User: The target is the bacterial tRNA (cytidine(34)-2'-O)-methyltransferase.

Target sequence: MPRLCLYQPDIAANMGSILRLGACLGTDCEIIGPCGFPFDDARLRRSAMDYIEHVTYRYHTGWDAFNDWRTGENAGRLVLLTTKGATPLHDFRFQADDLLLFGREGAGVPQVVHDSADARVIIPMRAEVRSLNLAQSATITLAEALRQTGQWPQITTPRRR

Starting minibinder: EPYVFNFPEVDEDEIRRALRRLGLSEEMIEEVLREIEFHSRGQGFDELRLELDESNPNIFEVTLIEFDDDGRVRRKITITFNLSDQRRRRRRRR

Co-folded model of the target and the binder:
């Protein structure tokens, strides 16, 4: 299963939206701290914590904790969403256990993090527009990864009496 | 082996003692307590777990769990710390 990895997210509402996305699609969420907002932010709670049963995430206190964690059974190819040196989404081939890494809304990731990635992907956009919102980027990327790997949640038939 | 606490009833000194027994430095203990407070504020967590990862000695984990009325996990937050930043883990004095 691909996993959603957020590098030092700055905006509580974006993190909350991505946690909801993960809960709905059965995708694990890896948060790489420190965050740019306090965890008692009402917008985070409203977006994810208060509406969805079984909200689950892992919070890594820093990049080094995340890197040590992503070994063994947690291992996966680190796939960074970036505009630098990246393959267009429509040409990129996802793997079943990819770690989909998204940078900060305003600042992306440090160069050392960028260079650590195993692959780099960009969502193609028209030249005259700004970048996508973080949650939109995560949603589009995850949808394509799940399509390619065949890992969409199964649609269950309603039970009959 | 993990330390497991009833979170509403455990006091800070009990948590500090467990973290010291796990070999965490005083600086790391303060960071762990700060993260527990940040992630649990305004929430009704029932259980706190403190665990060193047996397969990766650089990983320390804190887990906060809330159960629903049926005893199923309603909410679970795992906080992962890297212990290599403890300046060689404050090796014992000789």
């Amino acid at each position: 299963m691909p996993r959603l990895c957020l590098y030092q997210p700055d905006i509580a509402a974006n993190m909350g939206s991505i946690l909801r996305l993960g809960a709905c699609l059965g995708t694990d969420c890896e948060i790489i701290g420190p965050c740019g907002f306090p965890f008692d932010d009402a917008r985070l709670r409203r977006s994810a914590m208060d509406y969805i049963e079984h909200v689950t995430y892992r919070y890594h206190t820093g990049w080094d904790a995340f890197n040590d964690w992503r070994t063994g059974e947690n291992a996966g190819r680190l796939v960074l969403l970036t505009t630098k040196g990246a393959t267009p989404l429509h040409d990129f081939r996802f793997q079943a256990d990819d770690l989909l890494l998204f940078g900060r809304e305003g600042a992306g990731v440090p160069q050392v993090v960028h260079d650590s990635a195993d692959a780099r992907v960009i969502i193609p956009m028209r030249a005259e527009v700004r970048s996508l919102n973080l949650a939109q980027s995560a949603t589009i990327t995850l949808a394509e990864a799940l399509r390619q790997t065949g890992q969409w949640p199964q649609i269950t038939t309603p039970r009959r009496r | 082996e993990p330390y497991v606490f009833n979170f509403p009833e455990v006091d800070e000194d009990e948590i500090r003692r467990a973290l010291r027994r796990l070999g965490l430095s005083e600086e790391m203990i303060e960071e762990v307590l700060r993260e527990i407070e940040f992630h649990s504020r305004g929430q009704g967590f029932d259980e706190l777990r403190l665990e060193l990862d047996e397969s990766n000695p650089n990983i320390f984990e804190v887990t906060l769990i809330e159960f629903d009325d049926d005893g199923r996990v309603r909410r679970k937050i795992t906080i992962t710390f890297n212990l290599s930043d403890q300046r060689r883990r404050r090796r014992r004095r000789r």

Advisor: All structures and effects on binding discussed here are computed predictions, not laboratory measurements.

User: The first trial changes the binder by N58R/E61K/I79Y. What happens?

Advisor: It comes out far behind the starting design in the prediction, with no reliable placement on the target. Binder E61, on strand 3, originally forms a salt bridge with target R58, so a lysine there plausibly turns attraction into repulsion. Loop residue N58 and strand 4 residue I79 only graze the target, and their share of the loss is unknown. The start remains the working design.

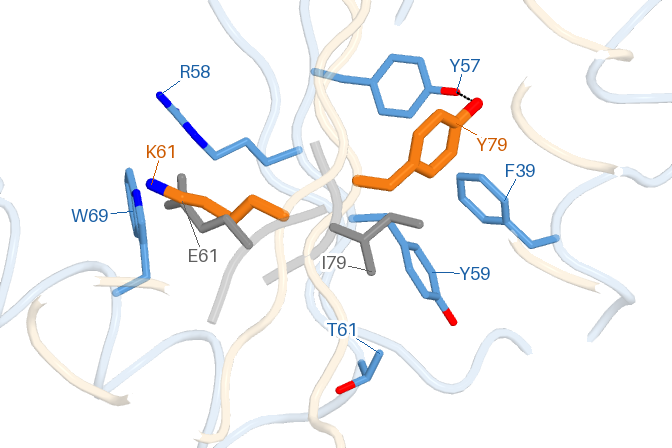
Binder changes I79Y and E61K near target R58, Y59 and T61, with old side chains in gray, new ones in orange and target residues in blue. In every panel, a dashed line is a polar contact in that particular model; the text goes by what most predictions agree on, which may be fewer bonds.

User: What about E35I/K76L/D85H?

Advisor: This also comes out far behind in the prediction. On helix 2, E35 rests against target T61, which isoleucine scarcely reaches. On strand 4, L76 keeps the backbone hydrogen bonds to target V55 and Y57 and adds contact with T56. H85 removes a negative charge near target D64. These modest shifts don't explain so large a drop.

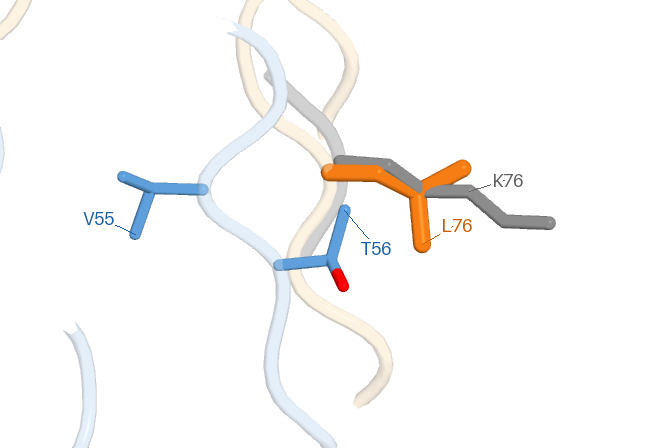
Binder change K76L beside target V55 and T56.

User: And H39L alone?

Advisor: That single change puts the design far behind in the prediction. The histidine, on helix 2, lies against target F39 and Y59. Leucine keeps only F39, and binder E35 loses its contact with target T61. The flat histidine ring probably fits this aromatic patch in a way a branched side chain cannot.

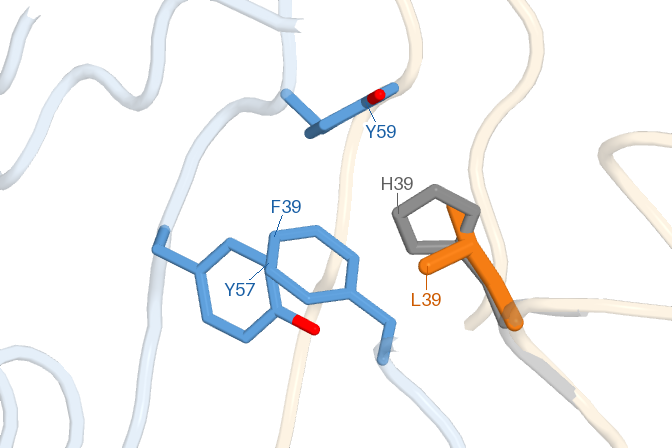
Binder change H39L with target F39, Y57 and Y59.

User: How does N56D/K76I/F81K fare?

Advisor: It comes out far behind, and the prediction finds no dependable binding arrangement. Binder loop residue N56 hydrogen-bonds to the backbone of target D68, and aspartate lacks its donor group while bringing negative charge toward an acidic residue. F81K replaces a ring lying on target T61 with a charged chain, and K76I alters a residue paired with the target's strand. Any of them could contribute.

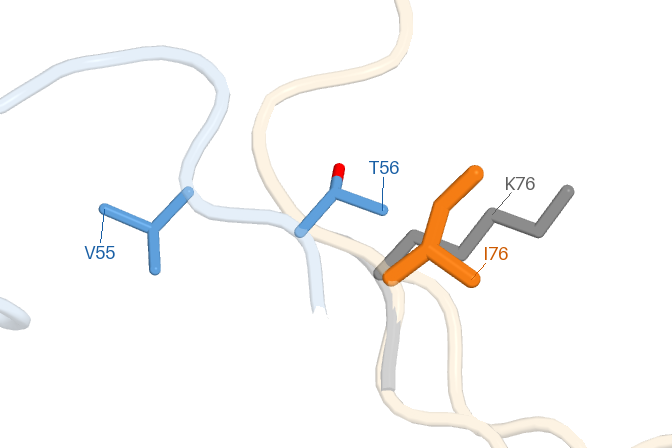
Binder change K76I near target V55 and T56, with the variant laid onto the earlier design's pose.

User: What does E61L do by itself?

Advisor: In the prediction it comes out behind. The salt bridge to target R58 disappears, leucine finds no lasting partner, and binder T80 also loses its hydrogen bond to R58. The glutamate may help hold that arginine in place, which neither leucine nor the earlier lysine would do.

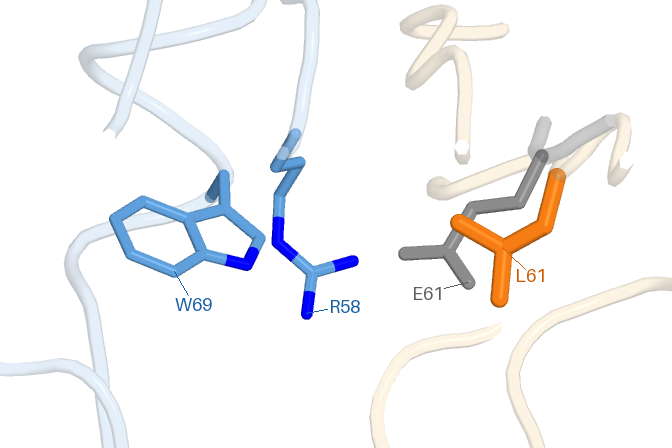
Binder change E61L with target R58 and W69.

User: Next is R75M/K76V/T80R, all on strand 4.

Advisor: The prediction puts it far behind. M75 adds target V55 to its contact with M49, but V76 loses the backbone bond to Y57. T80 hydrogen-bonds to target R58, whereas R80 sets a positive charge beside it, and binder E61's salt bridge goes too. Charge repulsion and weakened strand pairing are both plausible causes.

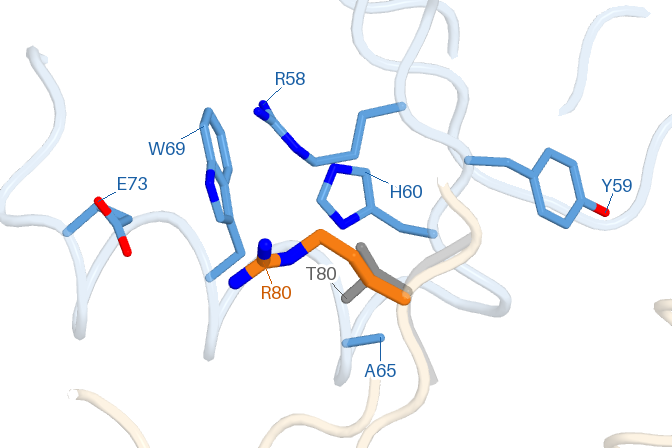
Binder change T80R among target R58, H60 and W69.

User: What happens with Q43N/R74F/K76E?

Advisor: It comes out behind in the prediction. At the start of strand 4, R74 makes backbone hydrogen bonds with target H54 and V55, while F74 merely leans on E53. E76 keeps its backbone bond to target Y57 but loses V55. Loop position 43 is marginal either way, so the likely problem is that this end of the paired strands frays.

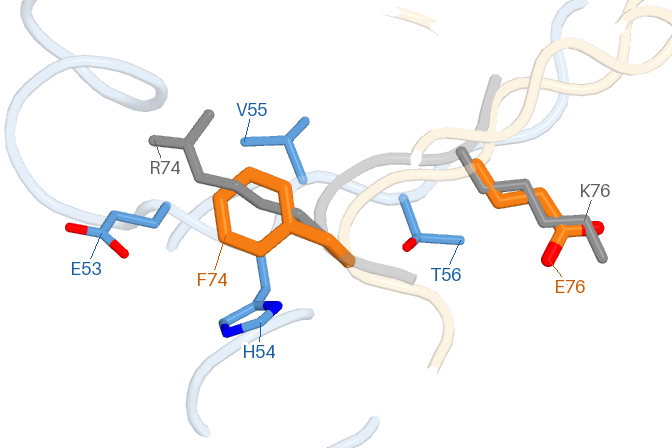
Binder changes R74F and K76E beside target E53, H54, V55 and T56.

User: And N58Q/I77P/D85L?

Advisor: Far behind is how it comes out in the prediction, with no trustworthy complex. Binder I77 sits mid-strand against target Y57. Proline lacks a backbone NH and tends to distort strands, making it the main suspect, though the changes near target D68 and D64, at binder positions 58 and 85, are not tested separately.

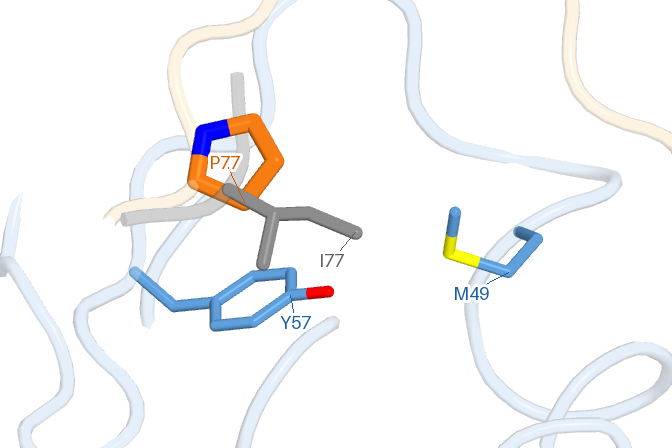
Binder change I77P near target M49 and Y57.

User: What about R41M/I79K/F81Y?

Advisor: Again the design comes out far behind in the prediction and has no settled placement. R41M removes a positive loop residue from beside target D40, and F81Y adds a hydroxyl to the ring on target T61. I79 hardly meets the target, so it may instead support the binder's own core, where lysine would be costly.

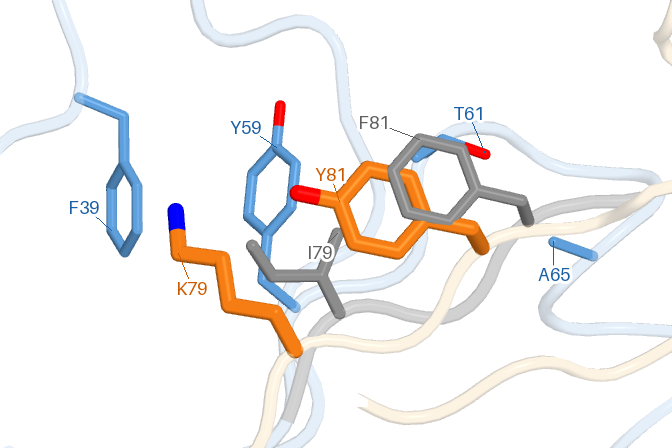
Binder changes I79K and F81Y near target F39, Y59 and T61.

User: What does I59V do?

Advisor: It comes out ahead in the prediction and becomes the working design. On strand 3, isoleucine touches target D68 and W69, while the smaller valine touches only D68. Binder D85 also no longer sits close to the like-charged target D64. Trimming the side chain may let the binder settle more comfortably against this helix.

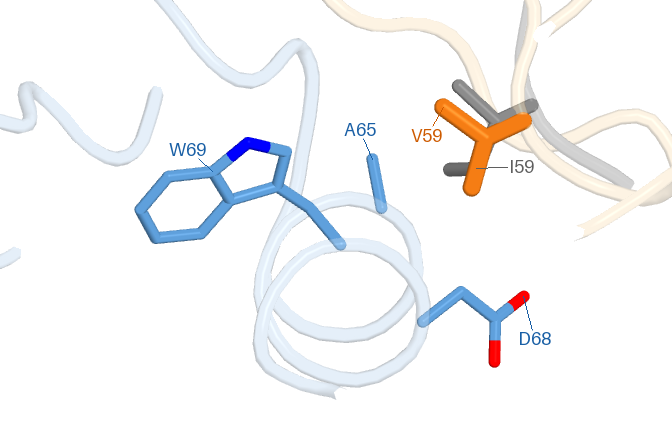
Binder change I59V with target A65, D68 and W69.

User: And S84R on top of that?

Advisor: It comes out about level in the prediction, so it is not kept. The serine on helix 3 just brushes target D68, whereas arginine forms a salt bridge with it. An exposed charge pair may gain little over contact with water.

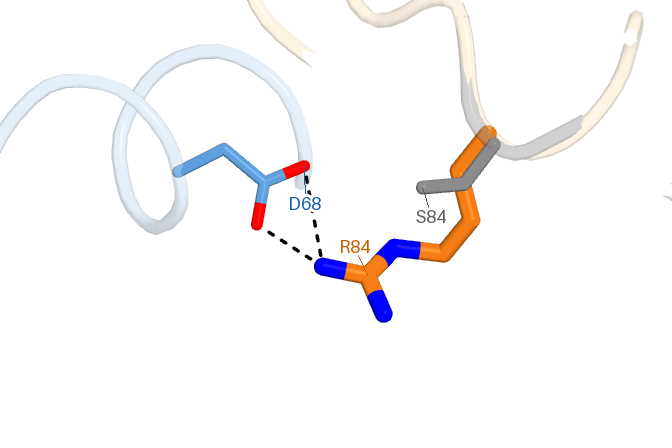
Binder change S84R beside target D68.

User: How about R75S/T78I/T80L?

Advisor: This trial comes out far behind the working design in the prediction. S75 gives up most of arginine's contact with target M49 and V55. I78 preserves the threonine's backbone pairing and contact with target R58. L80 stays paired too, but loses the hydrogen bond to R58 and contact with H60. As with T80R, a small hydroxyl-bearing residue may suit this spot better, although neither change is isolated.

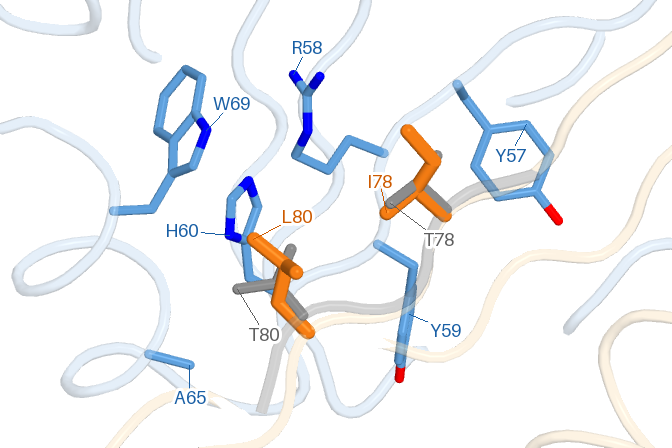
Binder changes T80L and T78I along target Y57, R58, Y59 and H60.

User: What comes of F38E/R74A/I79K?

Advisor: The prediction leaves it far behind, without a credible docked position. Binder F38, on helix 2, covers target P38 and F39, a nonpolar patch ill suited to glutamate. R74A shortens a residue whose backbone pairs with target V55, and I79K again puts charge at a possible core position. Their effects can't be separated.

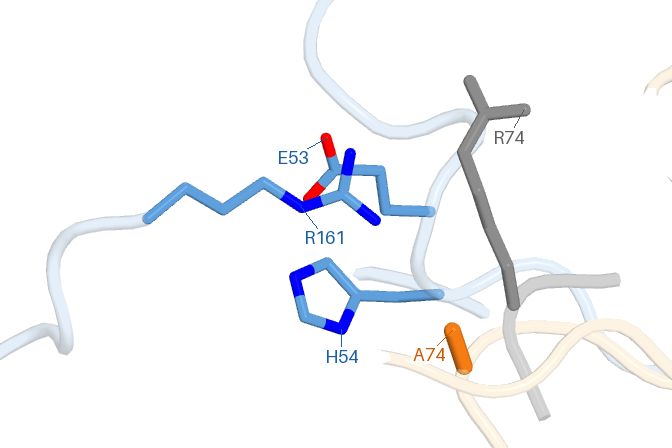
Binder change R74A near target E53 and H54.

User: And N56S/R72E/N82S?

Advisor: This set comes out ahead in the prediction, and all of it enters the working design. S56 trades the hydrogen bond to target D68's backbone for bonds to W69's backbone and T71. S82, on strand 4, loses the bond to target D64's backbone but still touches D64 and A65 and bonds to D68. Loop position 72 has no stable target contact either way. Binder V59 regains target W69, so smaller polar residues may allow a closer fit to the helix.

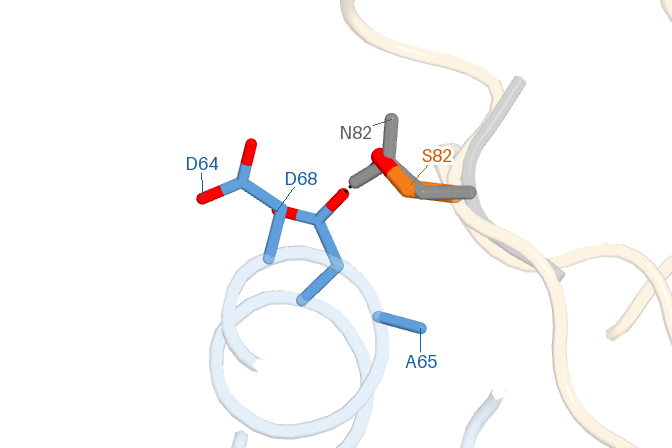
Binder change N82S with target D64, A65 and D68.

User: What about V73F/I79S/F81Y?

Advisor: It comes out far behind in the prediction. F73 retains the loop's backbone bond to target H54, Y81 still lies on T61, and S79 remains marginal. Elsewhere, binder E35 loses target T61 and binder S56 loses T71. The changed residues' own contacts explain little, and disturbed packing within the binder is one possibility.

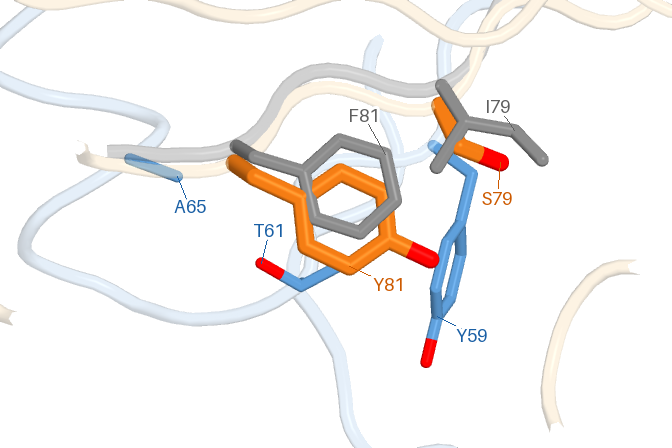
Binder changes F81Y and I79S near target Y59, T61 and A65.

User: How does D53N/F60L/R75L do?

Advisor: In the prediction it comes out ahead, and it becomes the working design. Binder loop residue N53 hydrogen-bonds to target E73, which aspartate would tend to repel, and nearby S55 now meets target G72 and E73. L75 exchanges contacts with target M49 and D50, including a salt bridge, for nonpolar contact with V55. Position 60, on strand 3, has no steady target partner before or after. The gain belongs to the set, and comes despite losing binder E61's salt bridge.

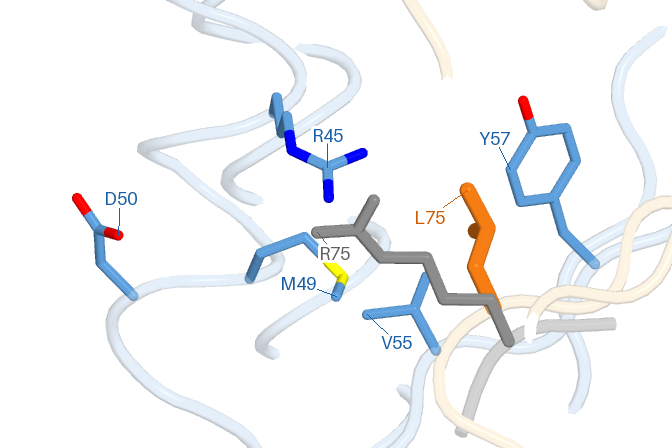
Binder change R75L with target M49, D50 and V55.

User: And E72T/L75K/I77F?

Advisor: That comes out behind in the prediction. K75 loses leucine's contact with target V55, and T72 loses a faint touch on H54. F77 reaches target F39 and Y59 as well as Y57, but the wider contact brings no net gain, perhaps because the ring crowds that patch or the loss at position 75 outweighs it.

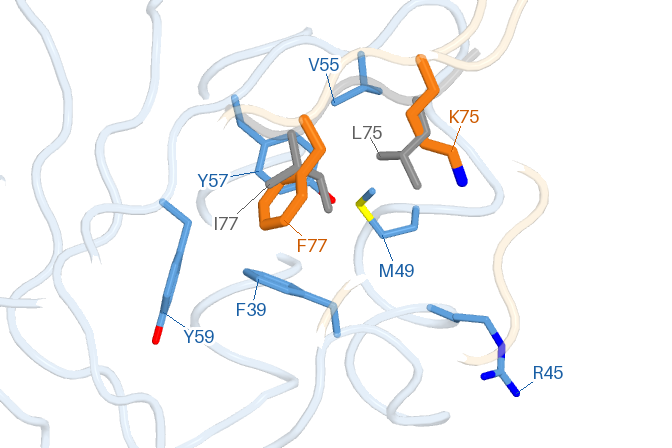
Binder changes I77F and L75K near target F39, V55, Y57 and Y59.

User: Which design is best overall?

Advisor: The working design, carrying D53N/N56S/I59V/F60L/R72E/R75L/N82S, comes out far ahead of the start in the prediction, with a confidently modelled interface.

Final sequence: EPYVFNFPEVDEDEIRRALRRLGLSEEMIEEVLREIEFHSRGQGFDELRLELNESSPNVLEVTLIEFDDDGEVRLKITITFSLSDQRRRRRRRR

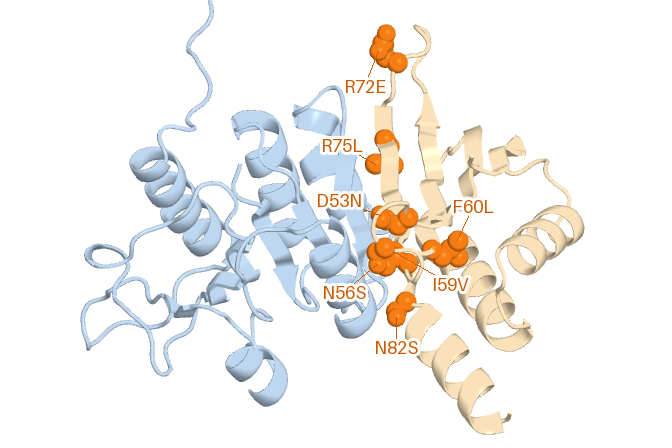
The whole final complex, with the target in pale blue, the binder in pale orange and side chains that differ from the start as orange spheres.

User: What does this target want from a binder?

Advisor: The predictions favor a strand paired backbone to backbone with target V55 through T61, using binder R74, K76, T78 and T80. Along it, they favor nonpolar L75, I77 and F81 against target V55, Y57 and T61, and a small polar T80 beside target R58 and H60. On helix 2, the rings of binder F38 and H39 cover target P38, F39 and Y59, with H39 clearly preferred over leucine.

Against the target helix running from D64 to E73, they favor compact, uncharged side chains: binder N53, S56, V59 and S82. Only the valine is tested alone.

The predictions argue against proline in the pairing strand, positive charge near target R58, and leucine in place of binder E61, although that residue's salt bridge is absent from the final model. Every design replacing binder K76, I79 or F81 falls behind, always with other changes present, so these are best kept for now. An added salt bridge or broader contact does not by itself assure better predicted binding.